# Designing a nanobody against alpha-amylase type B

The target is alpha-amylase type B isozyme from Mesangiospermae, possibly a single domain of it.

Target sequence: MWPFPSDRVMQGYAYILTHPGTPCIFYDHFFDWGLKEEIDRLVSIRTRQGIHSESKLQIIEADADLYLAEIDSKVIVKLGPRYDVGHLIPGGFKVVAHGKDYAVWEKI

Starting nanobody, numbered sequentially along the chain: QVQLQESGGGLVQAGGSLRLSCAASGSISSIALATWYRQAPGKQREWVATMLASGFTIYASSVEGRFTLSRDNAKNTVYLQMNSLKPEDTAVYYCNLISRKTQYWGQGTQVTVSS

Structure prediction before any mutation:
Amino acid sequence: MWPFPSDRVMQGYAYILTHPGTPCIFYDHFFDWGLKEEIDRLVSIRTRQGIHSESKLQIIEADADLYLAEIDSKVIVKLGPRYDVGHLIPGGFKVVAHGKDYAVWEKI
Amino acid sequence: QVQLQESGGGLVQAGGSLRLSCAASGSISSIALATWYRQAPGKQREWVATMLASGFTIYASSVEGRFTLSRDNAKNTVYLQMNSLKPEDTAVYYCNLISRKTQYWGQGTQVTVSS
């Protein structure tokens, strides 16, 4: 059985676990192969920062190779292959999760 | 100003299919994200599927393998093909498009799956 393409699935989890709404966690991805640690890290960030269904979303950049958004002024999520994004991240944020084509910052 | 029009909802028997459409009424720049949500009576809004600008799609586990998200860039339209529908899929389905720095929402379309 081929393993799941974890780098593509994790962009989905980075999206859903940082965005407003009630996320649905996929126990098959979680259980069937080694995404548990990355998913747990994203869940911890969501819980620690209090992101919820009424959190405010501010789009920083949204184009074909980069989606960058700030949630409640507490979390920033990056999706997409553009890697030169450091100049778009305000001071006082630190990276707390990353992988292929995603990264998450939280406010210090 | 861009408006989203959802269509394709309705009443269908369990095991049936529907295709939802989400069309932008005005000129819209490239779509960075396209997302479908649904909300059943008395429940919180549930994420269904998201397509990134690259075309990579992510589905909720409850619909994976049954629903397919696609896009027609020429028509500026996003589709949700829903197959093998179950009564649990009954909800109002909402389309969300993100382009540049703006979110666009549709008004929702009702999907009712009878057993």

Every structure and binding outcome here is computed, and none is measured.

## Positions across the binder's three CDR loops

Round 1 mutates T to W at position 35, in CDR1, and the nanobody becomes less likely to bind, by the model. Neither version settles reliably on the target, so there are no contacts to explain the drop. The starting sequence remains the working design.

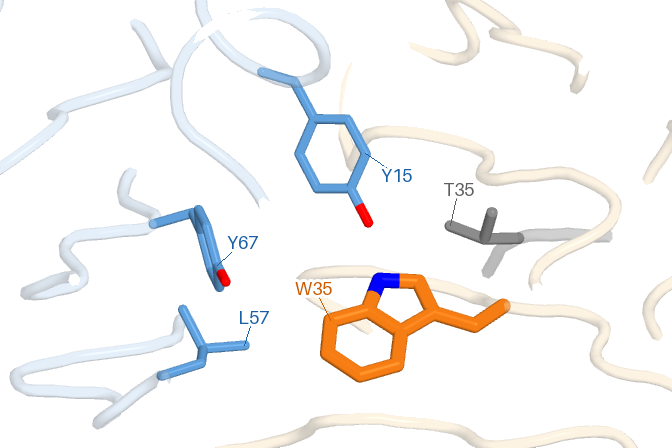
T to W at position 35 near target Y15, L57 and Y67, with the old side chain gray, the new one orange and target residues blue. Throughout, dashed lines are the polar contacts of just the one model drawn; the text goes by what most predictions agree on, which may be fewer bonds.

Round 2 pairs L to M at position 33, in CDR1, with K to R at position 101, in CDR3. Predicted affinity hardly moves. This variant does take up a defined position: M33 rests against target Y15 and Y67, while R101 forms a salt bridge with target E61 and hydrogen-bonds to the backbone of target I60. Plausible contacts alone do not make a better design, and neither mutation is kept.

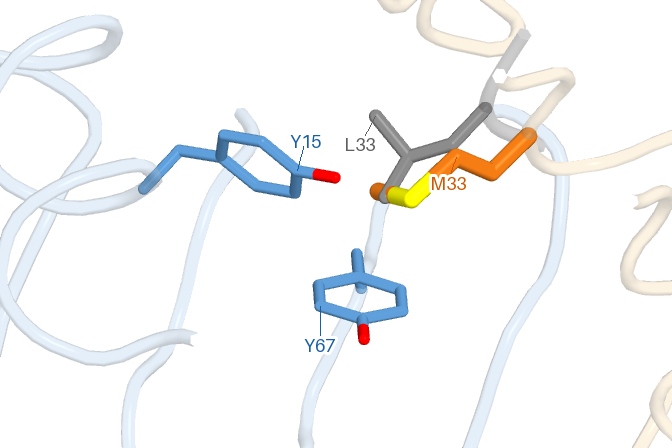
L to M at position 33, with target Y15 and Y67.

In round 3, Q to I at position 103 leaves the modelled chance of binding about the same. This CDR3 mutation trades a polar amide for a hydrocarbon, but the complex is uncertain with either, and Q103 stays.

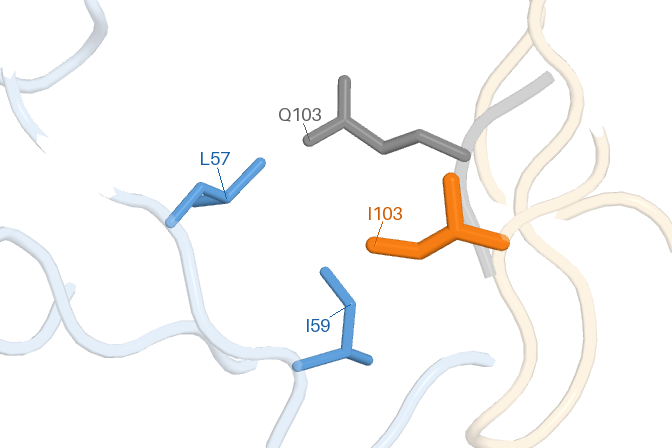
Q to I at position 103, with target L57 and I59.

Round 4 tries L to F at position 52, in CDR2, which is expected to enhance affinity. The previously uncertain complex now has a clear arrangement, with F52 against target Y15, on a helix, and L79, on a strand. A broad aromatic ring probably covers this hydrophobic patch better than leucine can. F52 enters the working design.

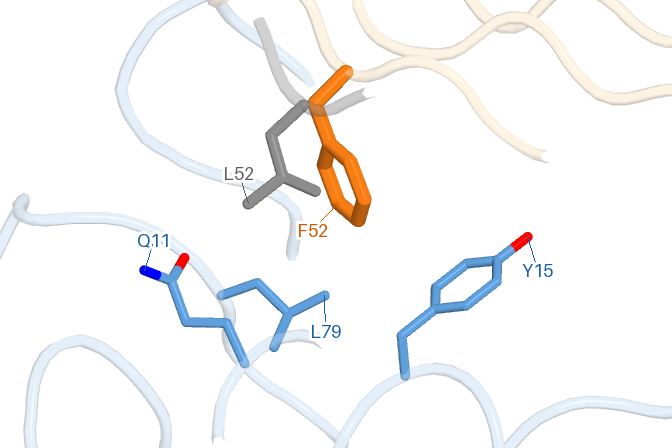
L to F at position 52, with target Q11, Y15 and L79.

Round 5 returns to L to M at position 33, now alone and alongside F52. By the model, binding is less likely. In the working design L33 nestles against target Y15 and Y67, whereas with methionine the nanobody cannot be placed reliably. The mutation was part of a neutral pair in round 2, so its effect may depend on the surrounding sequence. L33 stays.

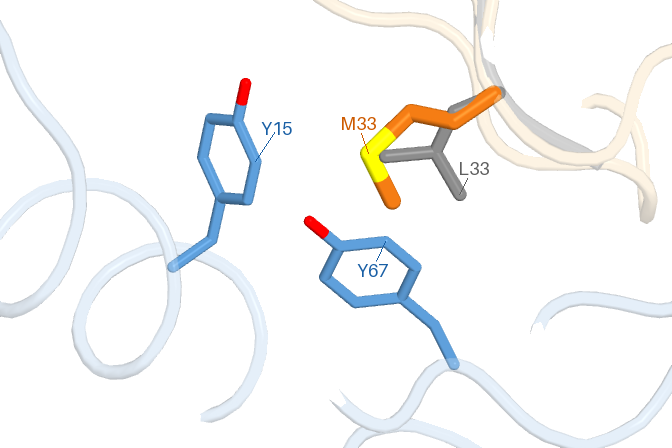
L to M at position 33, shown beside target Y15 and Y67.

L to I at position 33, in round 6, is expected to reduce affinity. Leucine's contacts with target Y15 and Y67 again give way to an uncertain complex. Isoleucine is the same size but branches closer to the backbone, which suggests that shape matters here as well as hydrophobicity. The working design keeps leucine.

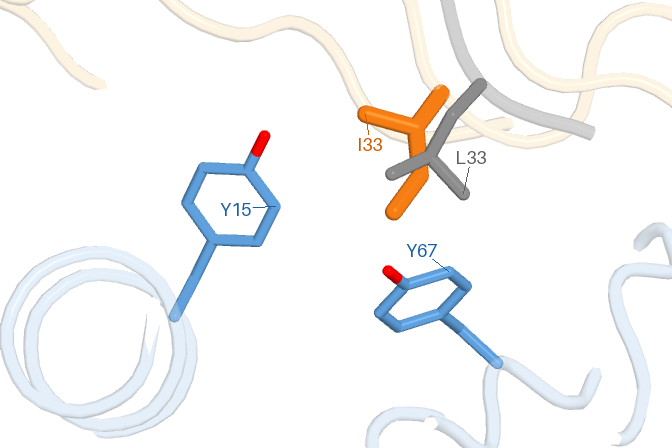
L to I at position 33, with target Y15 and Y67.

## The CDR2 and CDR1 side of the interface

Round 7 combines S to W at position 54 with F to M at position 56, both in CDR2. The result is much more likely to bind, by the model. S54 only grazed target R8. W54 spreads across target D65, L66, Y67, L79, G80 and P81, hydrogen-bonds to target Q11, and reaches R8 through a backbone hydrogen bond, as binder G55 now does too. M56 keeps the phenylalanine's contacts with target P5 and R8 and adds Q11.

Binder Q44 and Q103 lose their links to target S53 and L57, respectively. Burying the large indole ring probably outweighs that, although this round cannot separate the two mutations. Both are carried forward.

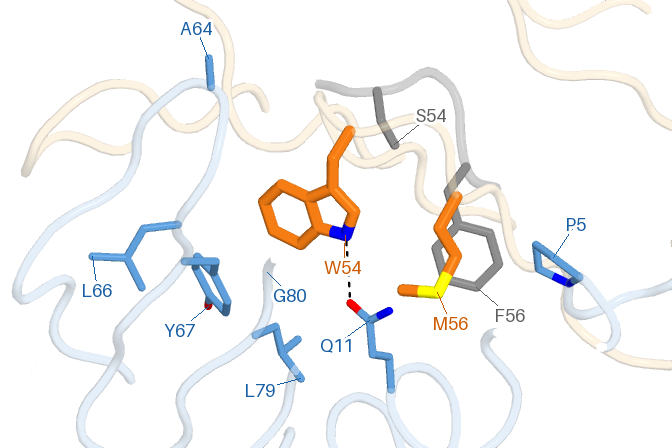
S to W at position 54 and F to M at position 56, with target P5, Q11, A64, L66, Y67, L79 and G80.

Round 8 makes A to H at position 32, in CDR1, with little change in expected affinity. Histidine touches target A62 and D63, as alanine does, and adds a hydrogen bond to the A62 backbone. Meanwhile binder G55 loses its bond to target R8, so gain and loss may cancel. A32 is retained.

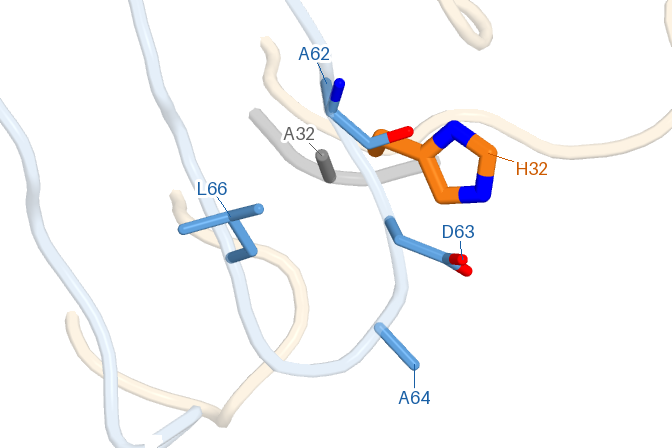
A to H at position 32, with target A62, D63, A64 and L66.

With I to Y at position 58, round 9 gives a design that the model finds more likely to bind. In CDR2, I58 lay against target F4 and Y15. Y58 contacts target W2, F4 and G12 and hydrogen-bonds to the backbone of R8. Tyrosine seems suited to a site offering both aromatic neighbours and a polar partner.

Nearby, binder Y59 gains a backbone hydrogen bond to target W2, W54 leans on target Q11, and M56 exchanges Q11 for target F4, while G55 loses its bond to target R8. Y58 joins the working design.

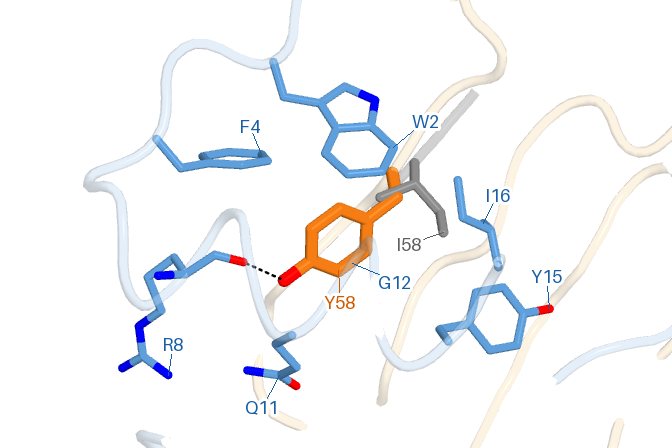
I to Y at position 58, with target W2, F4, R8, Q11, G12, Y15 and I16.

Round 10 brings together L to P at position 33 and T to I at position 50, in CDR2. The pair is expected to reduce affinity sharply. P33 still meets target Y67 and I50 still meets target Y15, but the threonine's hydrogen bond to Y15 is gone. Binder Y37 bonds to Y15 instead, and W54 no longer leans on target Q11. The missing hydroxyl or the backbone constraint of proline could be responsible, and both mutations are dropped.

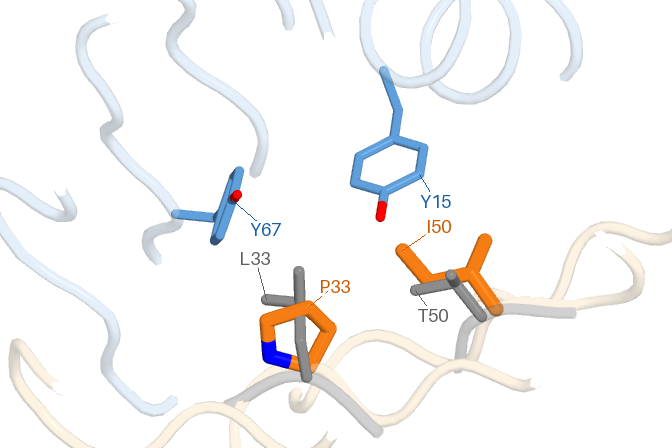
L to P at position 33 and T to I at position 50, with target Y15 and Y67.

After W to V at position 54, in round 11, the nanobody is far less likely to bind, by the model. Tryptophan spanned target D65 to Y67 and L79 to P81 and hydrogen-bonded to Q11. With valine, no dependable arrangement is found. A small aliphatic side chain can neither cover that area nor make that bond, and this single mutation supports W54 as an anchor. It stays.

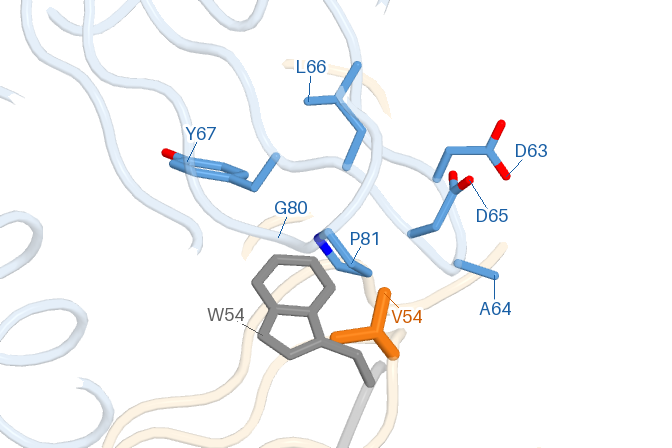
W to V at position 54, with target D63, A64, D65, L66, Y67, G80 and P81.

Round 12 tests F to I at position 52, and predicted affinity falls steeply. F52 sits among target Y15, Y67 and L79, while isoleucine only brushes L79. New contacts elsewhere, including binder T35 with target Y15 and binder W47 with target W2, do not compensate. Phenylalanine has now outperformed both leucine and isoleucine, suggesting that the site favors a ring, and it is kept.

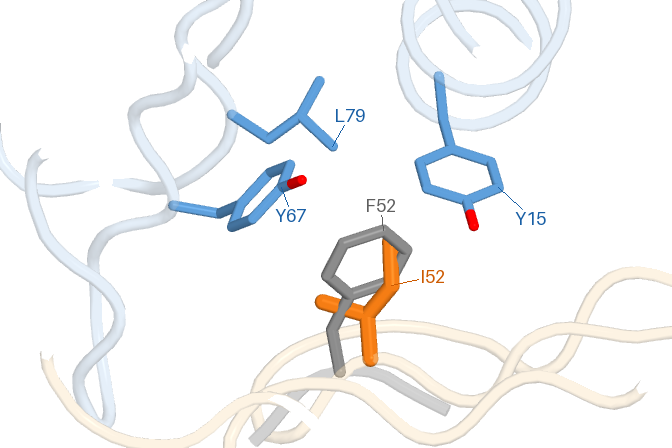
F to I at position 52, with target Y15, Y67 and L79.

In round 13, Y to F at position 58 is expected to reduce affinity. The ring still contacts target W2, F4 and G12, and picks up Q11, but cannot hydrogen-bond to the R8 backbone. Binder W54 and I98 also lose packing against target Q11 and Y67, respectively. Only a hydroxyl has been removed, so its bond probably helps to position the loop. Y58 remains.

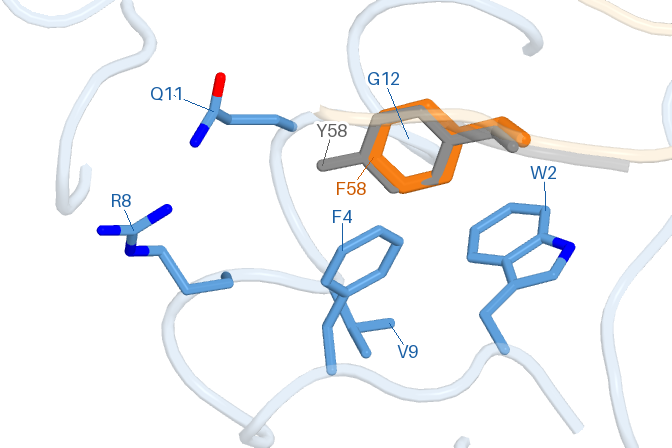
Y to F at position 58, with target W2, F4, R8, V9, Q11 and G12.

## CDR3 and the residues facing the target's loops

Round 14 alters CDR3 with I to R at position 98 and S to G at position 99. Binding becomes much less likely, by the model. I98 lay against target I59 and Y67, and S99 just reached target A62, but the variant has no reliable placement. Arginine may bring charge into a hydrophobic contact, or glycine may loosen the loop. Their effects cannot be separated, and neither is adopted.

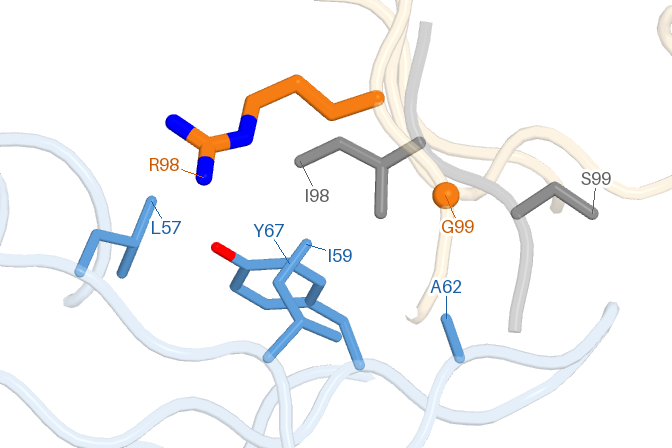
I to R at position 98 and S to G at position 99, with target L57, I59, A62 and Y67.

Y to K at position 58, in round 15, is expected to reduce affinity greatly. Lysine touches target G12 and I16, giving up the tyrosine's contacts with W2 and F4 and its bond to the R8 backbone. Binder M56 also shifts from target F4 and R8 to Q11 and G12. This setback exceeds the one with phenylalanine, so the ring probably matters as well as the hydroxyl, and the added charge may also hurt. Tyrosine stays.

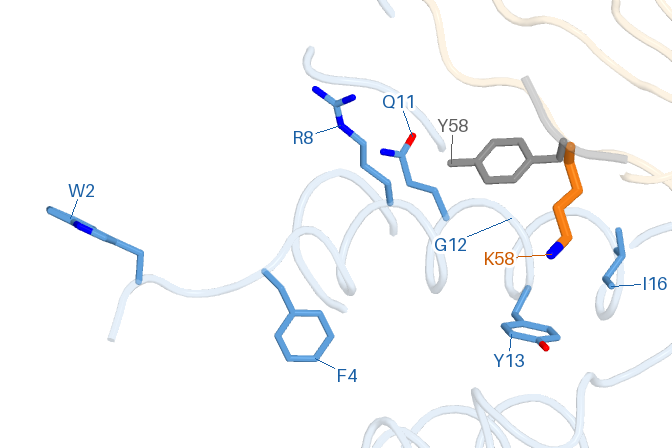
Y to K at position 58, with target W2, F4, R8, Q11, G12, Y13 and I16.

Round 16 couples A to D at position 32 with Y to H at position 59, in CDR2. The model rates this variant less likely to bind. D32 keeps alanine's contacts with target A62 and D63 but puts a negative charge beside the acidic D63. H59 preserves the backbone bond to target W2, while binder R100 loses its backbone bond to target A62. Repulsion is a plausible cause, though unproven in a pair. Despite new contacts from binder T35, R45 and W47, the working design is unchanged.

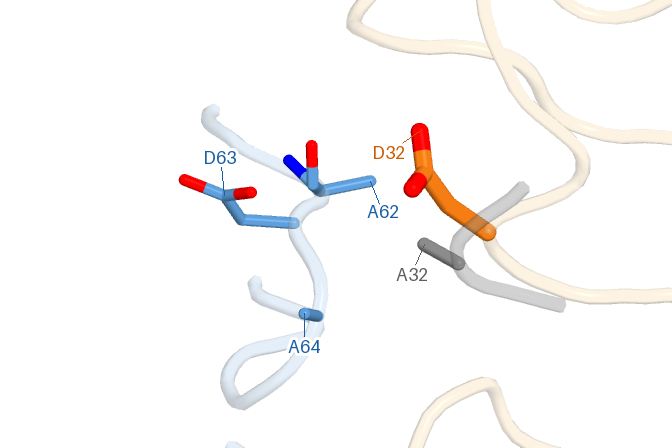
A to D at position 32, with target A62, D63 and A64.

Round 17 introduces S to N at position 30, in CDR1, and T to F at position 57, in CDR2. Expected affinity stays roughly level. Serine's hydrogen bond to target D63 disappears, and asparagine finds no lasting partner. F57 lies against target P3 and F4, where threonine only skimmed F4, but W54 loses packing against target Q11. These effects may offset each other, and neither mutation is carried forward.

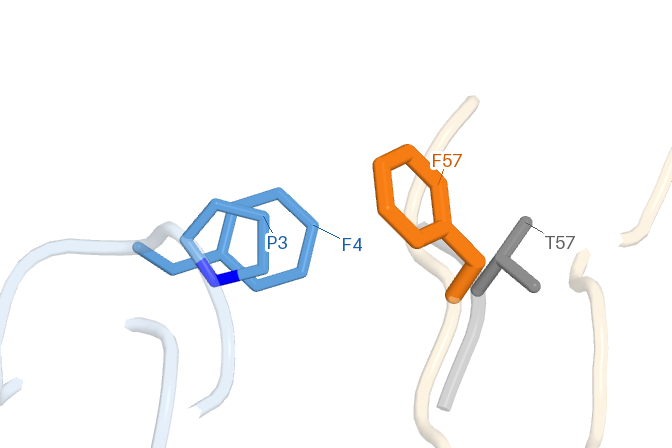
T to F at position 57, with target P3 and F4.

In round 18, R to K at position 100, in CDR3, makes binding neither more nor less likely, by the model. Both residues form a backbone-to-backbone hydrogen bond with target A62. Lysine adds a salt bridge to target D63, which may be worth little if it is exposed to water. R100 is retained.

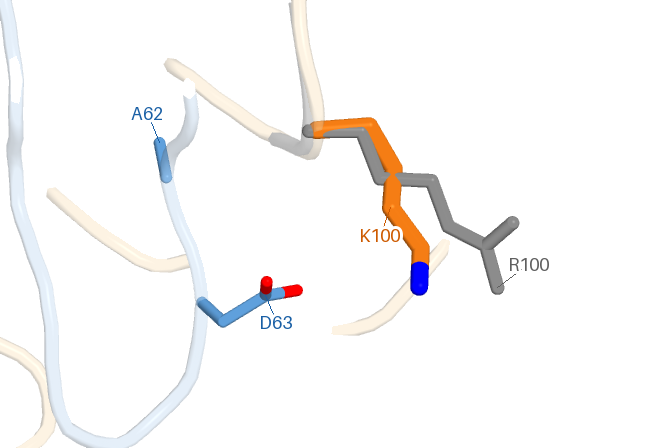
R to K at position 100, with target A62 and D63.

## What the target asks of a binder

The best design is the one from round 9, carrying F52, W54, M56 and Y58. It has a confidently predicted interface and is far more likely to bind than the start, by the model.

Final sequence: QVQLQESGGGLVQAGGSLRLSCAASGSISSIALATWYRQAPGKQREWVATMFAWGMTYYASSVEGRFTLSRDNAKNTVYLQMNSLKPEDTAVYYCNLISRKTQYWGQGTQVTVSS

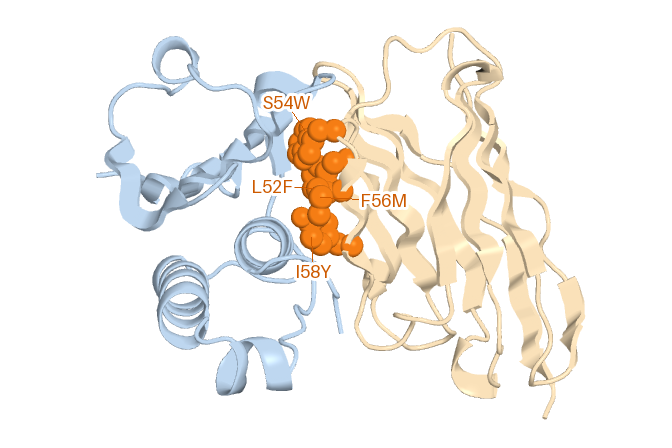
The final complex, with the target pale blue, the binder pale orange and side chains that differ from the start as orange spheres.

The predictions favor an aromatic CDR2. Binder position 52 prefers phenylalanine against target Y15, Y67 and L79. Position 54 prefers tryptophan, covering target D65 to Y67 and L79 to P81 and bonding to Q11. Position 58 prefers tyrosine, with its ring against target W2 and F4 and its hydroxyl available to the R8 backbone. M56 contacts target F4 and R8, but its own contribution was never isolated.

Around this core, the predictions favor leucine at binder position 33, beside target Y67. They also support keeping T50, which hydrogen-bonds to target Y15, and the hydrophobic I98 against target I59 and Y67, though both were changed only in pairs.

They argue against smaller aliphatic residues at binder positions 52 and 54, lysine or loss of the hydroxyl at 58 and, more tentatively, an acid facing target D63. Extra polar contacts with the target's A62 and D63 bring no clear predicted gain.